Researcher: The target is prolactin-induced protein from an even-toed ungulate. Where does our 76-residue minibinder sit on it?

Modeller: Against several strands and their adjoining loops. The binder's second strand pairs with a target strand, and its first helix lies alongside. Every structure and outcome here comes from comparing computed predictions, not from measurement.

Researcher: The target sequence is MRALQLLFKTSPAALLLGLFLTLWTLPTQGQTQNVISITLRVERVGNSDDYIVTLTVTSHAPVYLVVKATLEGSDDVNFPYGNFVYTACLCPNCSKNFFWDIQGPANGILIGKAEVVSEENICPSDVEISTPVYKVCSKREIVVT

The starting binder is SVKVRIIIRGKISQRELHRIIRKIYQKLPGAKAKDTDLEDGAIINAVVEGMSKSEIRSILERLLSDENFEIEIQVN

Modelled complex:
């Protein structure tokens, strides 16, 4: 029995299992991997009740993604030019902006959402596209000011 | 209702795409649109109520004739 074996005295398998568990937990503790990230902002147009909303979607993936970008507004927010659902090709480590025009009083609520989807014929046919195994989605909520 | 598909080919910025969408909505305010953005182009899908296929095609062809993009209009 070696001096370090106070941990080994009952079972070498228990020590190996303990080391395995500690190694398993260290790399993942407090670490978050995001495939996409978003920012949502609203800007007033002049001195009116009209605003331009910008959702910025950034890919952290090394391959192309197809992203679906949506905006929801509280009942007092109007979309005079439509509330478009965007589906777009997002290149590796790129950002893309999506725009909506809104009208509303201050204090309206906006929720911007981006989701990785598997829709065909969005990206060029000669690029590698990631097909997500699970749902990849990001949301942001802001108040119109 | 009439289904409209507007295919824009070639590189288009997100700001230019937004401008074209606004332009369409100003002439077709009854349109409900779903937009698909391609890396080297865009597809705008819309459903228009209260107008005939020929009226919609005429409006869109006139509206988009002065754009610097290759644009294909499908009205079904």
């Amino acid at each position: 029995m070696r001096a370090l074996q106070l941990l080994f005295k009952t079972s070498p398998a228990a020590l190996l299992l303990g080391l395995f568990l500690t190694l398993w937990t260290l790399p993942t503790q407090g670490q978050t991997q995001n495939v996409i990230s978003i920012t949502l902002r609203v800007e007033r147009v002049g001195n009116s009740d009209d605003y331009i909303v910008t959702l910025t979607v950034t890919s952290h993936a090394p391959v192309y993604l197809v992203v679906k970008a949506t905006l929801e507004g509280s009942d007092d927010v109007n979309f005079p030019y439509g509330n478009f659902v965007y589906t777009a090709c997002l290149c590796p480590n790129c950002s893309k902006n999506f725009f909506w025009d809104i009208q509303g009083p201050a204090n309206g609520i906006l929720i911007g959402k981006a989701e990785v989807v598997s829709e065909e014929n969005i990206c060029p046919s000669d690029v590698e596209i990631s097909t997500p195994v699970y749902k990849v989605c990001s949301k942001r909520e802001i108040v119109v000011t | 209702s009439v289904k409209v598909r507007i295919i824009i080919r070639g590189k288009i910025s997100q700001r230019e795409l937004h401008r074209i969408i606004r332009k369409i909505y100003q002439k077709l305010p009854g349109a409900k649109a779903k937009d698909t953005d391609l890396e080297d182009g865009a597809i705008i899908n819309a459903v228009v109520e209260g107008m005939s296929k020929s009226e919609i095609r005429s409006i869109l062809e006139r509206l988009l004739s002065d754009e610097n993009f290759e644009i294909e209009i499908q009205v079904n």

Each candidate makes substitutions in the parent, the best binder so far, and is compared with it. In the helix, Arg22 touches the target's Tyr81 and forms a salt bridge with its Asp101. If we changed arginine 22 to glutamate, would binding suffer?

Modeller: Yes, predicted binding suffers, and the binder has no reliable placement. Putting a negative charge opposite the target's Asp101 probably turns attraction into repulsion.

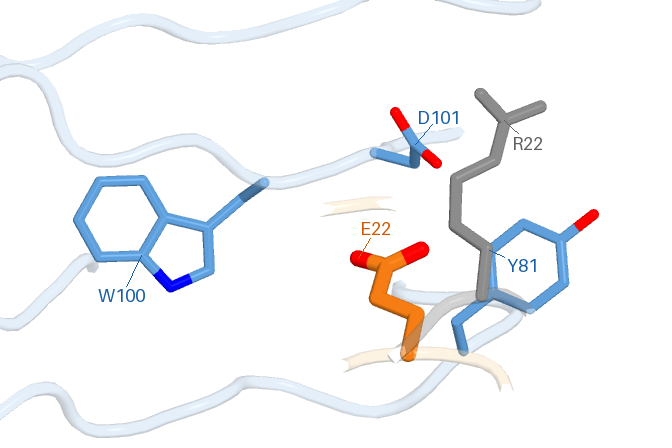
Arginine 22 to glutamate, with the old side chain gray, the new one orange, and the target's Tyr81, Trp100 and Asp101 blue. The close-ups each come from a single predicted structure, whose polar contacts are dashed; a bond that most other predictions lack is treated as absent in the text.

Researcher: The helix's Tyr25 rests on the target's Tyr81 and Gly82. True or false: tyrosine 25 to aspartate strengthens binding.

Modeller: False; modelled binding weakens and the pose is uncertain. A short, charged group is probably a poor replacement for a broad ring against this loop.

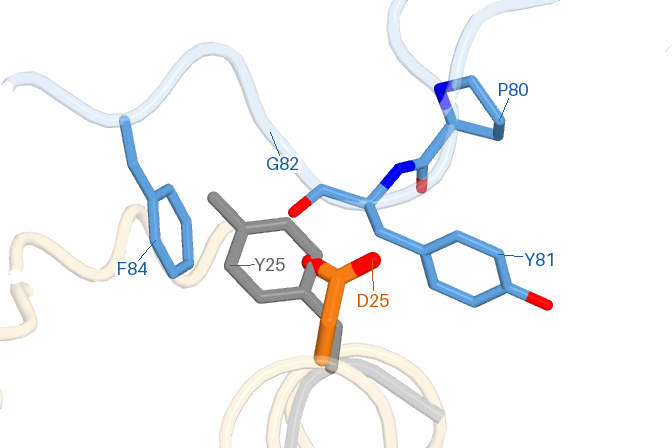
Tyrosine 25 to aspartate, overlaid on the parent's pose, beside the target's Pro80, Tyr81, Gly82 and Phe84.

Researcher: Combine tyrosine 25 to aspartate with glutamate 39 to tryptophan, at a loop position touching the target's Pro124. Does this bind less or more avidly than the parent?

Modeller: Less avidly, in the prediction, again without a dependable pose. The tryptophan fails to rescue the aspartate, and its own effect is unclear.

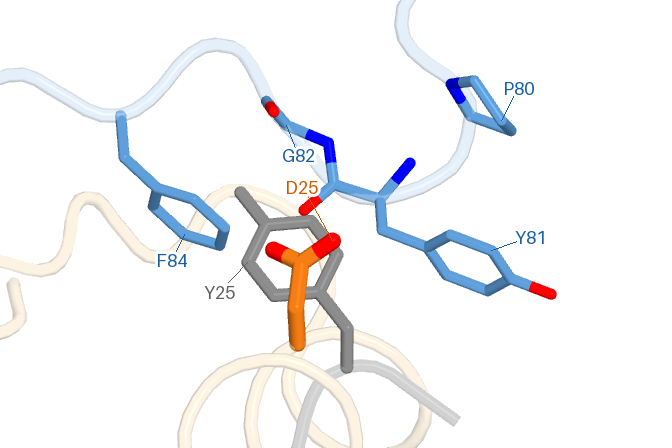
Tyrosine 25 to aspartate near the target's Tyr81, Gly82 and Phe84.

Researcher: In the binder's strand, Asp35 touches the target's Tyr86 and Asp37 its Ala88, and both make backbone hydrogen bonds. What is the impact of aspartate 35 to leucine with aspartate 37 to serine?

Modeller: Predicted binding strength increases greatly, and this becomes the parent. The backbone bonds to the target's Val85, Thr87 and Cys89 persist. Leu35 contacts the target's Phe84 as well as Tyr86, and the binder's Arg15 now reaches the target's Phe99. Leucine plausibly suits those aromatic rings, and shedding two charges may make the strand easier to bury, but neither substitution can be credited alone.

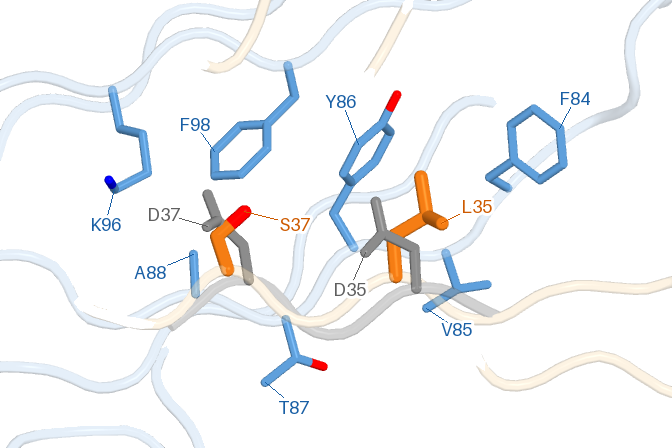
Aspartate 35 to leucine and aspartate 37 to serine along the target's Phe84 through Ala88.

Researcher: The binder's Arg22 pairs with the target's Asp101, and Ala33, in the binder's strand, touches the target's Phe84. Would binding suffer with arginine 22 to lysine plus alanine 33 to proline?

Modeller: No, it is expected to hold about steady, so the parent stays. Lysine keeps the salt bridge and proline still meets Phe84, although the binder's Tyr25 loses touch with that ring. Either positive side chain seems to serve at position 22.

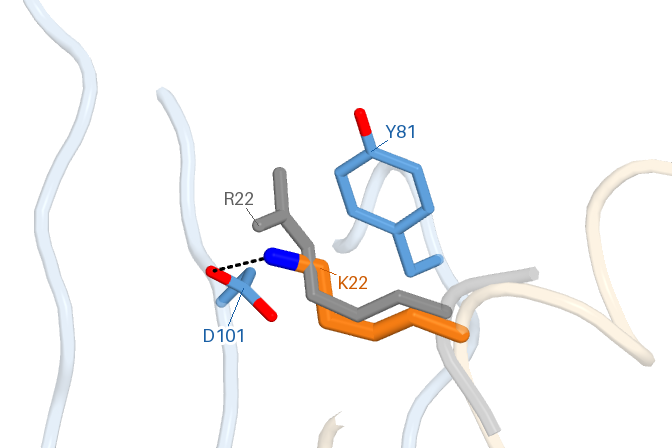
Arginine 22 to lysine beside the target's Tyr81 and Asp101.

Researcher: The helix's Gln14 contacts the target's Lys96, Asn97 and Phe99, while the binder's Glu39 meets the target's Pro124. True or false: glutamine 14 to proline with glutamate 39 to aspartate strengthens binding.

Modeller: False; computed binding is much weaker. Asp39 keeps its contact, but Pro14 retains only Phe99. Lost reach and proline's tendency to disturb helices could explain this, though the two effects are not separated.

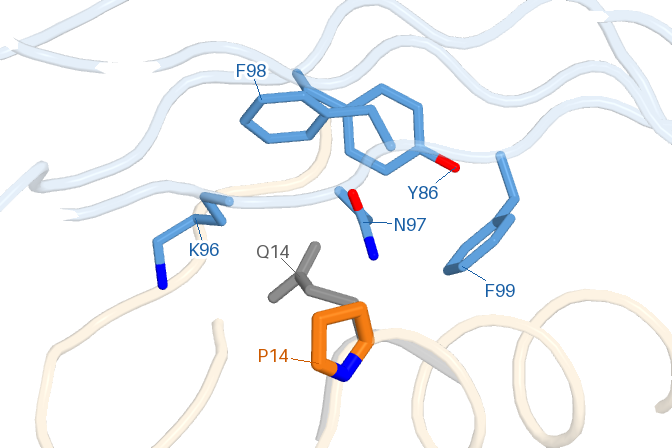
Glutamine 14 to proline near the target's Lys96, Asn97 and Phe99.

Researcher: Take that same glutamine 14 to tryptophan, along with alanine 33 to methionine beside the target's Phe84. Is binding less or more avid?

Modeller: Far less avid, as modelled. Met33 still touches Phe84, but Trp14 keeps only the target's Phe99. The binder's Arg15 and His18 lose Phe99, and its Tyr25 loses Phe84. Added bulk at either position may displace the helix.

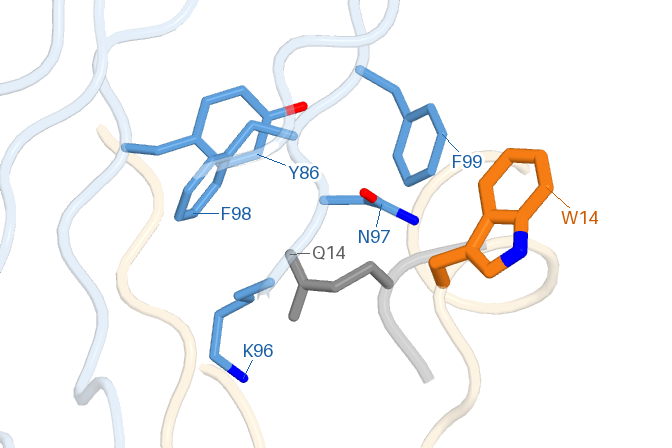
Glutamine 14 to tryptophan near the target's Lys96, Asn97 and Phe99.

Researcher: The helix's His18 touches the target's Phe99 and hydrogen-bonds to its Asp101. Identify the impact of histidine 18 to phenylalanine.

Modeller: Predicted binding strength increases, and this candidate becomes the parent. Phe18 gives up the hydrogen bond but lies against the target's Phe99, Trp100 and Asp101. Broader nonpolar contact with this aromatic patch probably outweighs the loss.

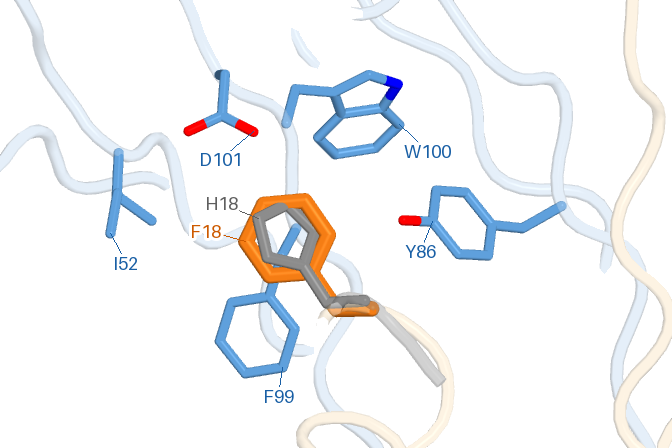
Histidine 18 to phenylalanine beside the target's Phe99, Trp100 and Asp101.

Researcher: The binder's Arg15 and Ala33 touch the target's Phe99 and Phe84, respectively. If we changed arginine 15 to leucine and alanine 33 to valine, would binding suffer?

Modeller: Yes, it is predicted to suffer badly. Both new residues keep those contacts, but the binder's Gln14 no longer packs against the target's Asn97. Branched valine may shift the fit, although leucine could also contribute.

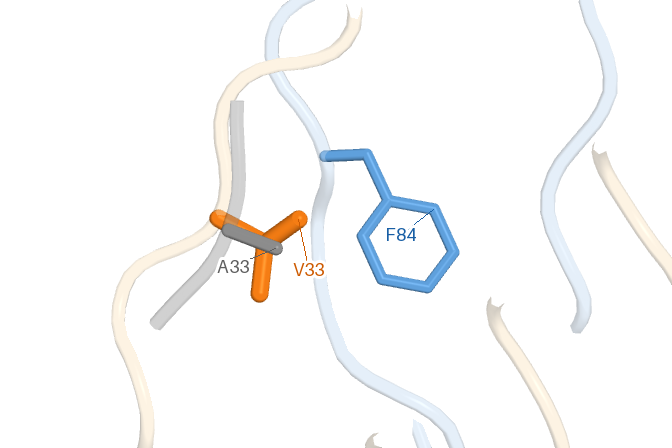
Alanine 33 to valine beside the target's Phe84.

Researcher: Thr36, in the binder's strand, leans on the target's Ile122. True or false: threonine 36 to histidine strengthens binding.

Modeller: False; modelled binding gets weaker. His36 still touches Ile122, so the contacts do not explain the decline.

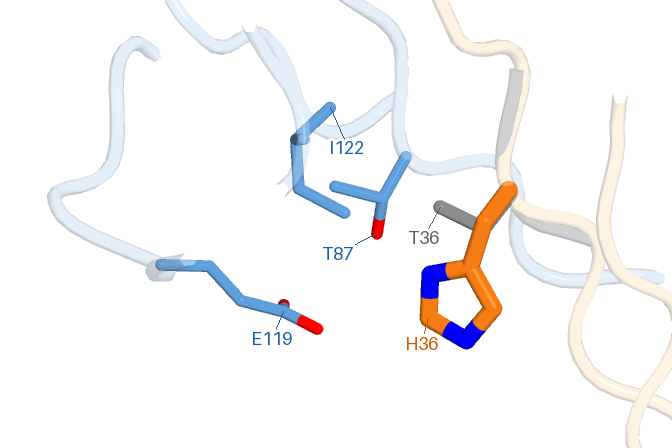
Threonine 36 to histidine near the target's Thr87, Glu119 and Ile122.

Researcher: With only alanine 33 to isoleucine, at the contact with the target's Phe84, does the candidate bind less or more avidly?

Modeller: Less avidly, by prediction. Ile33 keeps that contact, and the binder's Phe18 gains one with the same ring. More contact need not mean a better fit: isoleucine may crowd this spot.

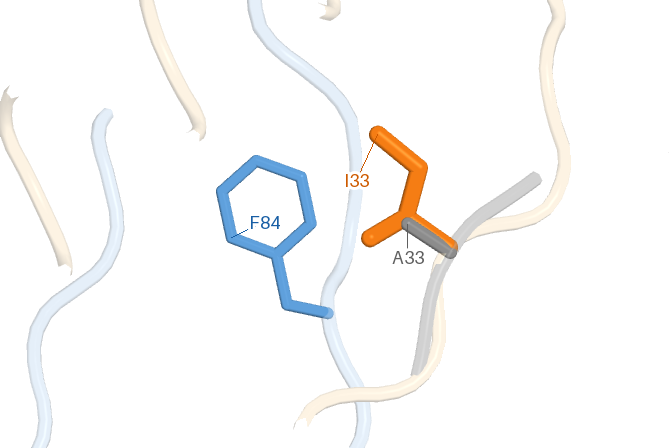
Alanine 33 to isoleucine beside the target's Phe84.

Researcher: What is the impact of alanine 33 to glutamate, against that same ring?

Modeller: Computed binding strength drops sharply. Glu33 still touches Phe84, but the binder's Gln14 loses its packing with the target's Lys96 and Asn97, and Ser37 loses its backbone bond to the target's Cys89. A long, charged side chain against a nonpolar ring probably unsettles the wider interface.

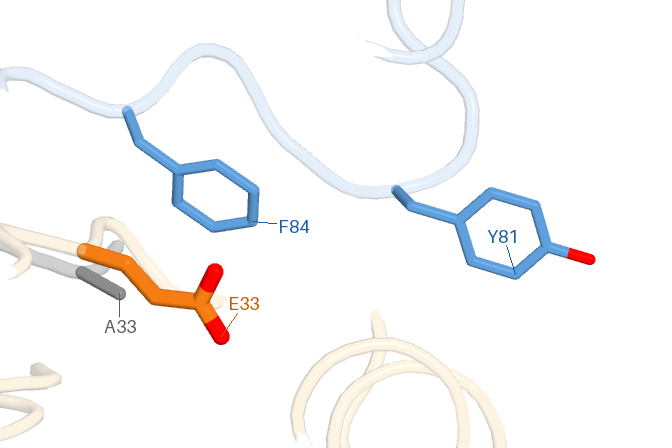
Alanine 33 to glutamate near the target's Tyr81 and Phe84.

Researcher: The binder's Phe18 covers the target's Phe99, Trp100 and Asp101, and Lys34 in the binder's strand forms a salt bridge with the target's Glu119. Would binding suffer with phenylalanine 18 to isoleucine plus lysine 34 to arginine?

Modeller: Yes, severely in the prediction, which offers no trustworthy pose. Losing the flat ring seems the likelier cause, since arginine preserves the charge, but this pair alone cannot establish that.

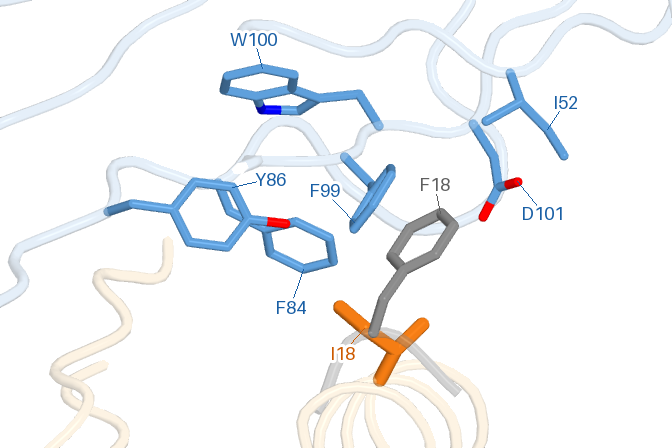
Phenylalanine 18 to isoleucine near the target's Phe84, Phe99, Trp100 and Asp101.

Researcher: In this parent, Gln14 touches the target's Lys96, Asn97 and Phe99 and hydrogen-bonds to the Asn97 backbone. True or false: glutamine 14 to phenylalanine strengthens binding.

Modeller: False; expected binding is far weaker, and the binder's placement is uncertain. Phenylalanine's side chain cannot make that hydrogen bond and may be too bulky here.

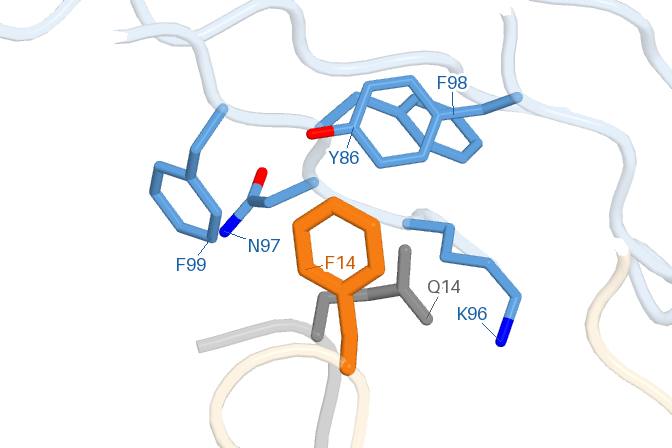
Glutamine 14 to phenylalanine near the target's Lys96, Asn97 and Phe99.

Researcher: The helix's Arg15 rests on the target's Phe99. Does arginine 15 to valine make binding less or more avid?

Modeller: It is predicted to be about equally avid, so the parent stays. Valine also touches Phe99, suggesting this contact needs no charge.

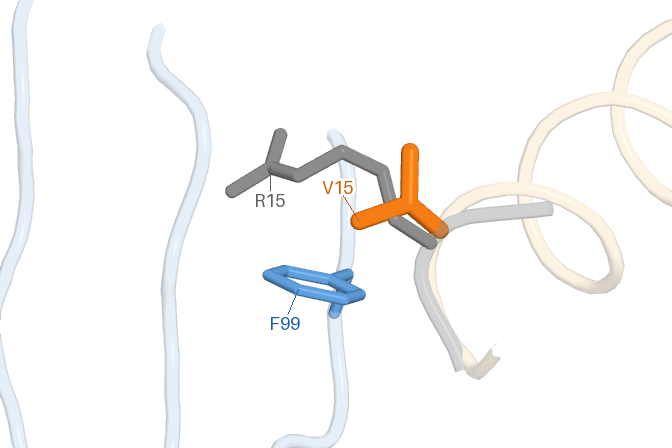
Arginine 15 to valine beside the target's Phe99.

Researcher: In the helix, Phe18 sits on the target's Phe99 patch and Gln26 touches the target's Tyr81. Identify the impact of phenylalanine 18 to valine with glutamine 26 to methionine.

Modeller: Modelled binding strength falls steeply. Val18 only grazes the target's Tyr86, Phe99 and Asp101, and Met26 scarcely reaches Tyr81. The binder's Gln14 also loses the target's Lys96 and Asn97, hydrogen bond included. Valine is probably too small for the patch, though methionine may share the blame.

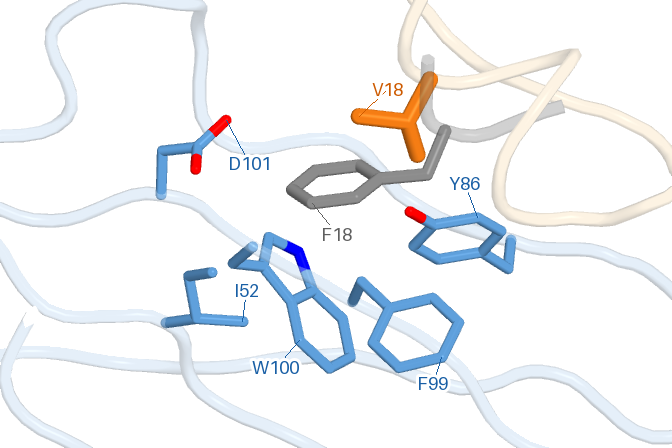
Phenylalanine 18 to valine near the target's Tyr86, Phe99, Trp100 and Asp101.

Researcher: The helix's Ile21 lies against the target's Phe84. If we changed isoleucine 21 to glycine, would binding suffer?

Modeller: No, predicted binding actually improves, making this the parent. Gly21 hardly contacts Phe84, but the binder's Phe18 now reaches it. The binder's Thr36 gains the target's Thr87, while Gln14 loses the target's Lys96. Glycine usually destabilizes helices, but here the freed space may let its neighbours settle closer.

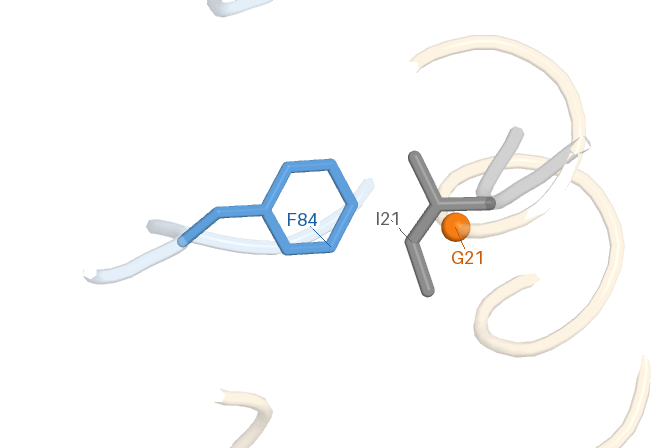
Isoleucine 21 to glycine beside the target's Phe84.

Researcher: The binder's Lys34 still pairs with the target's Glu119. True or false: lysine 34 to arginine alone strengthens binding.

Modeller: False; computed binding is essentially unchanged, and the parent stays. Arg34 keeps the salt bridge and also touches the target's Val85. Either positive residue seems adequate, which points to losing Phe18 as the problem in the earlier pairing with isoleucine.

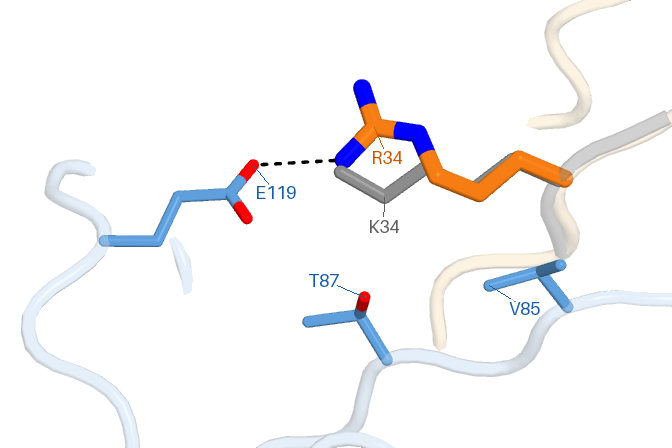
Lysine 34 to arginine near the target's Val85, Thr87 and Glu119.

Researcher: Which candidate ranks best overall?

Modeller: The one combining histidine 18 to phenylalanine, isoleucine 21 to glycine, aspartate 35 to leucine and aspartate 37 to serine. It is predicted to bind far better than the start, with a confidently modelled interface. Its sequence is SVKVRIIIRGKISQRELFRIGRKIYQKLPGAKAKLTSLEDGAIINAVVEGMSKSEIRSILERLLSDENFEIEIQVN

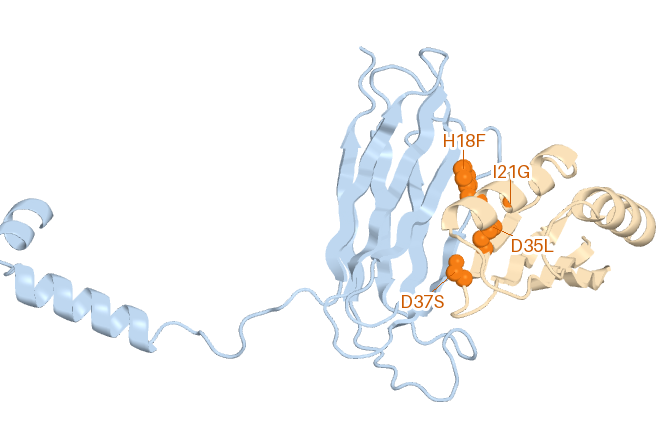
The whole final complex, with the target pale blue, the binder pale orange, and side chains that differ from the start as orange spheres.

Researcher: What does this target want from a binder?

Modeller: The predictions favor a strand that pairs its backbone with the target's Val85, Thr87 and Cys89. On that binder strand, they prefer leucine at 35 together with serine at 37 over two aspartates, and threonine over histidine at 36. Lysine or arginine at 34 complements the target's Glu119. Position 33 is best kept compact: alanine works and proline appears tolerated, while every candidate with a branched, long or charged residue there fares worse.

On the binder's helix, they favor glutamine at 14 for the target's Asn97 backbone, phenylalanine at 18 for its aromatic patch, and glycine at 21 to leave room around its Phe84. They also favor a positive charge at 22 facing the target's Asp101 and tyrosine at 25 against its Tyr81 loop, while 15 accepts arginine or valine. They argue against acidic residues at 22 or 25, large rings or probably proline at 14, and probably smaller branched replacements for the ring at 18.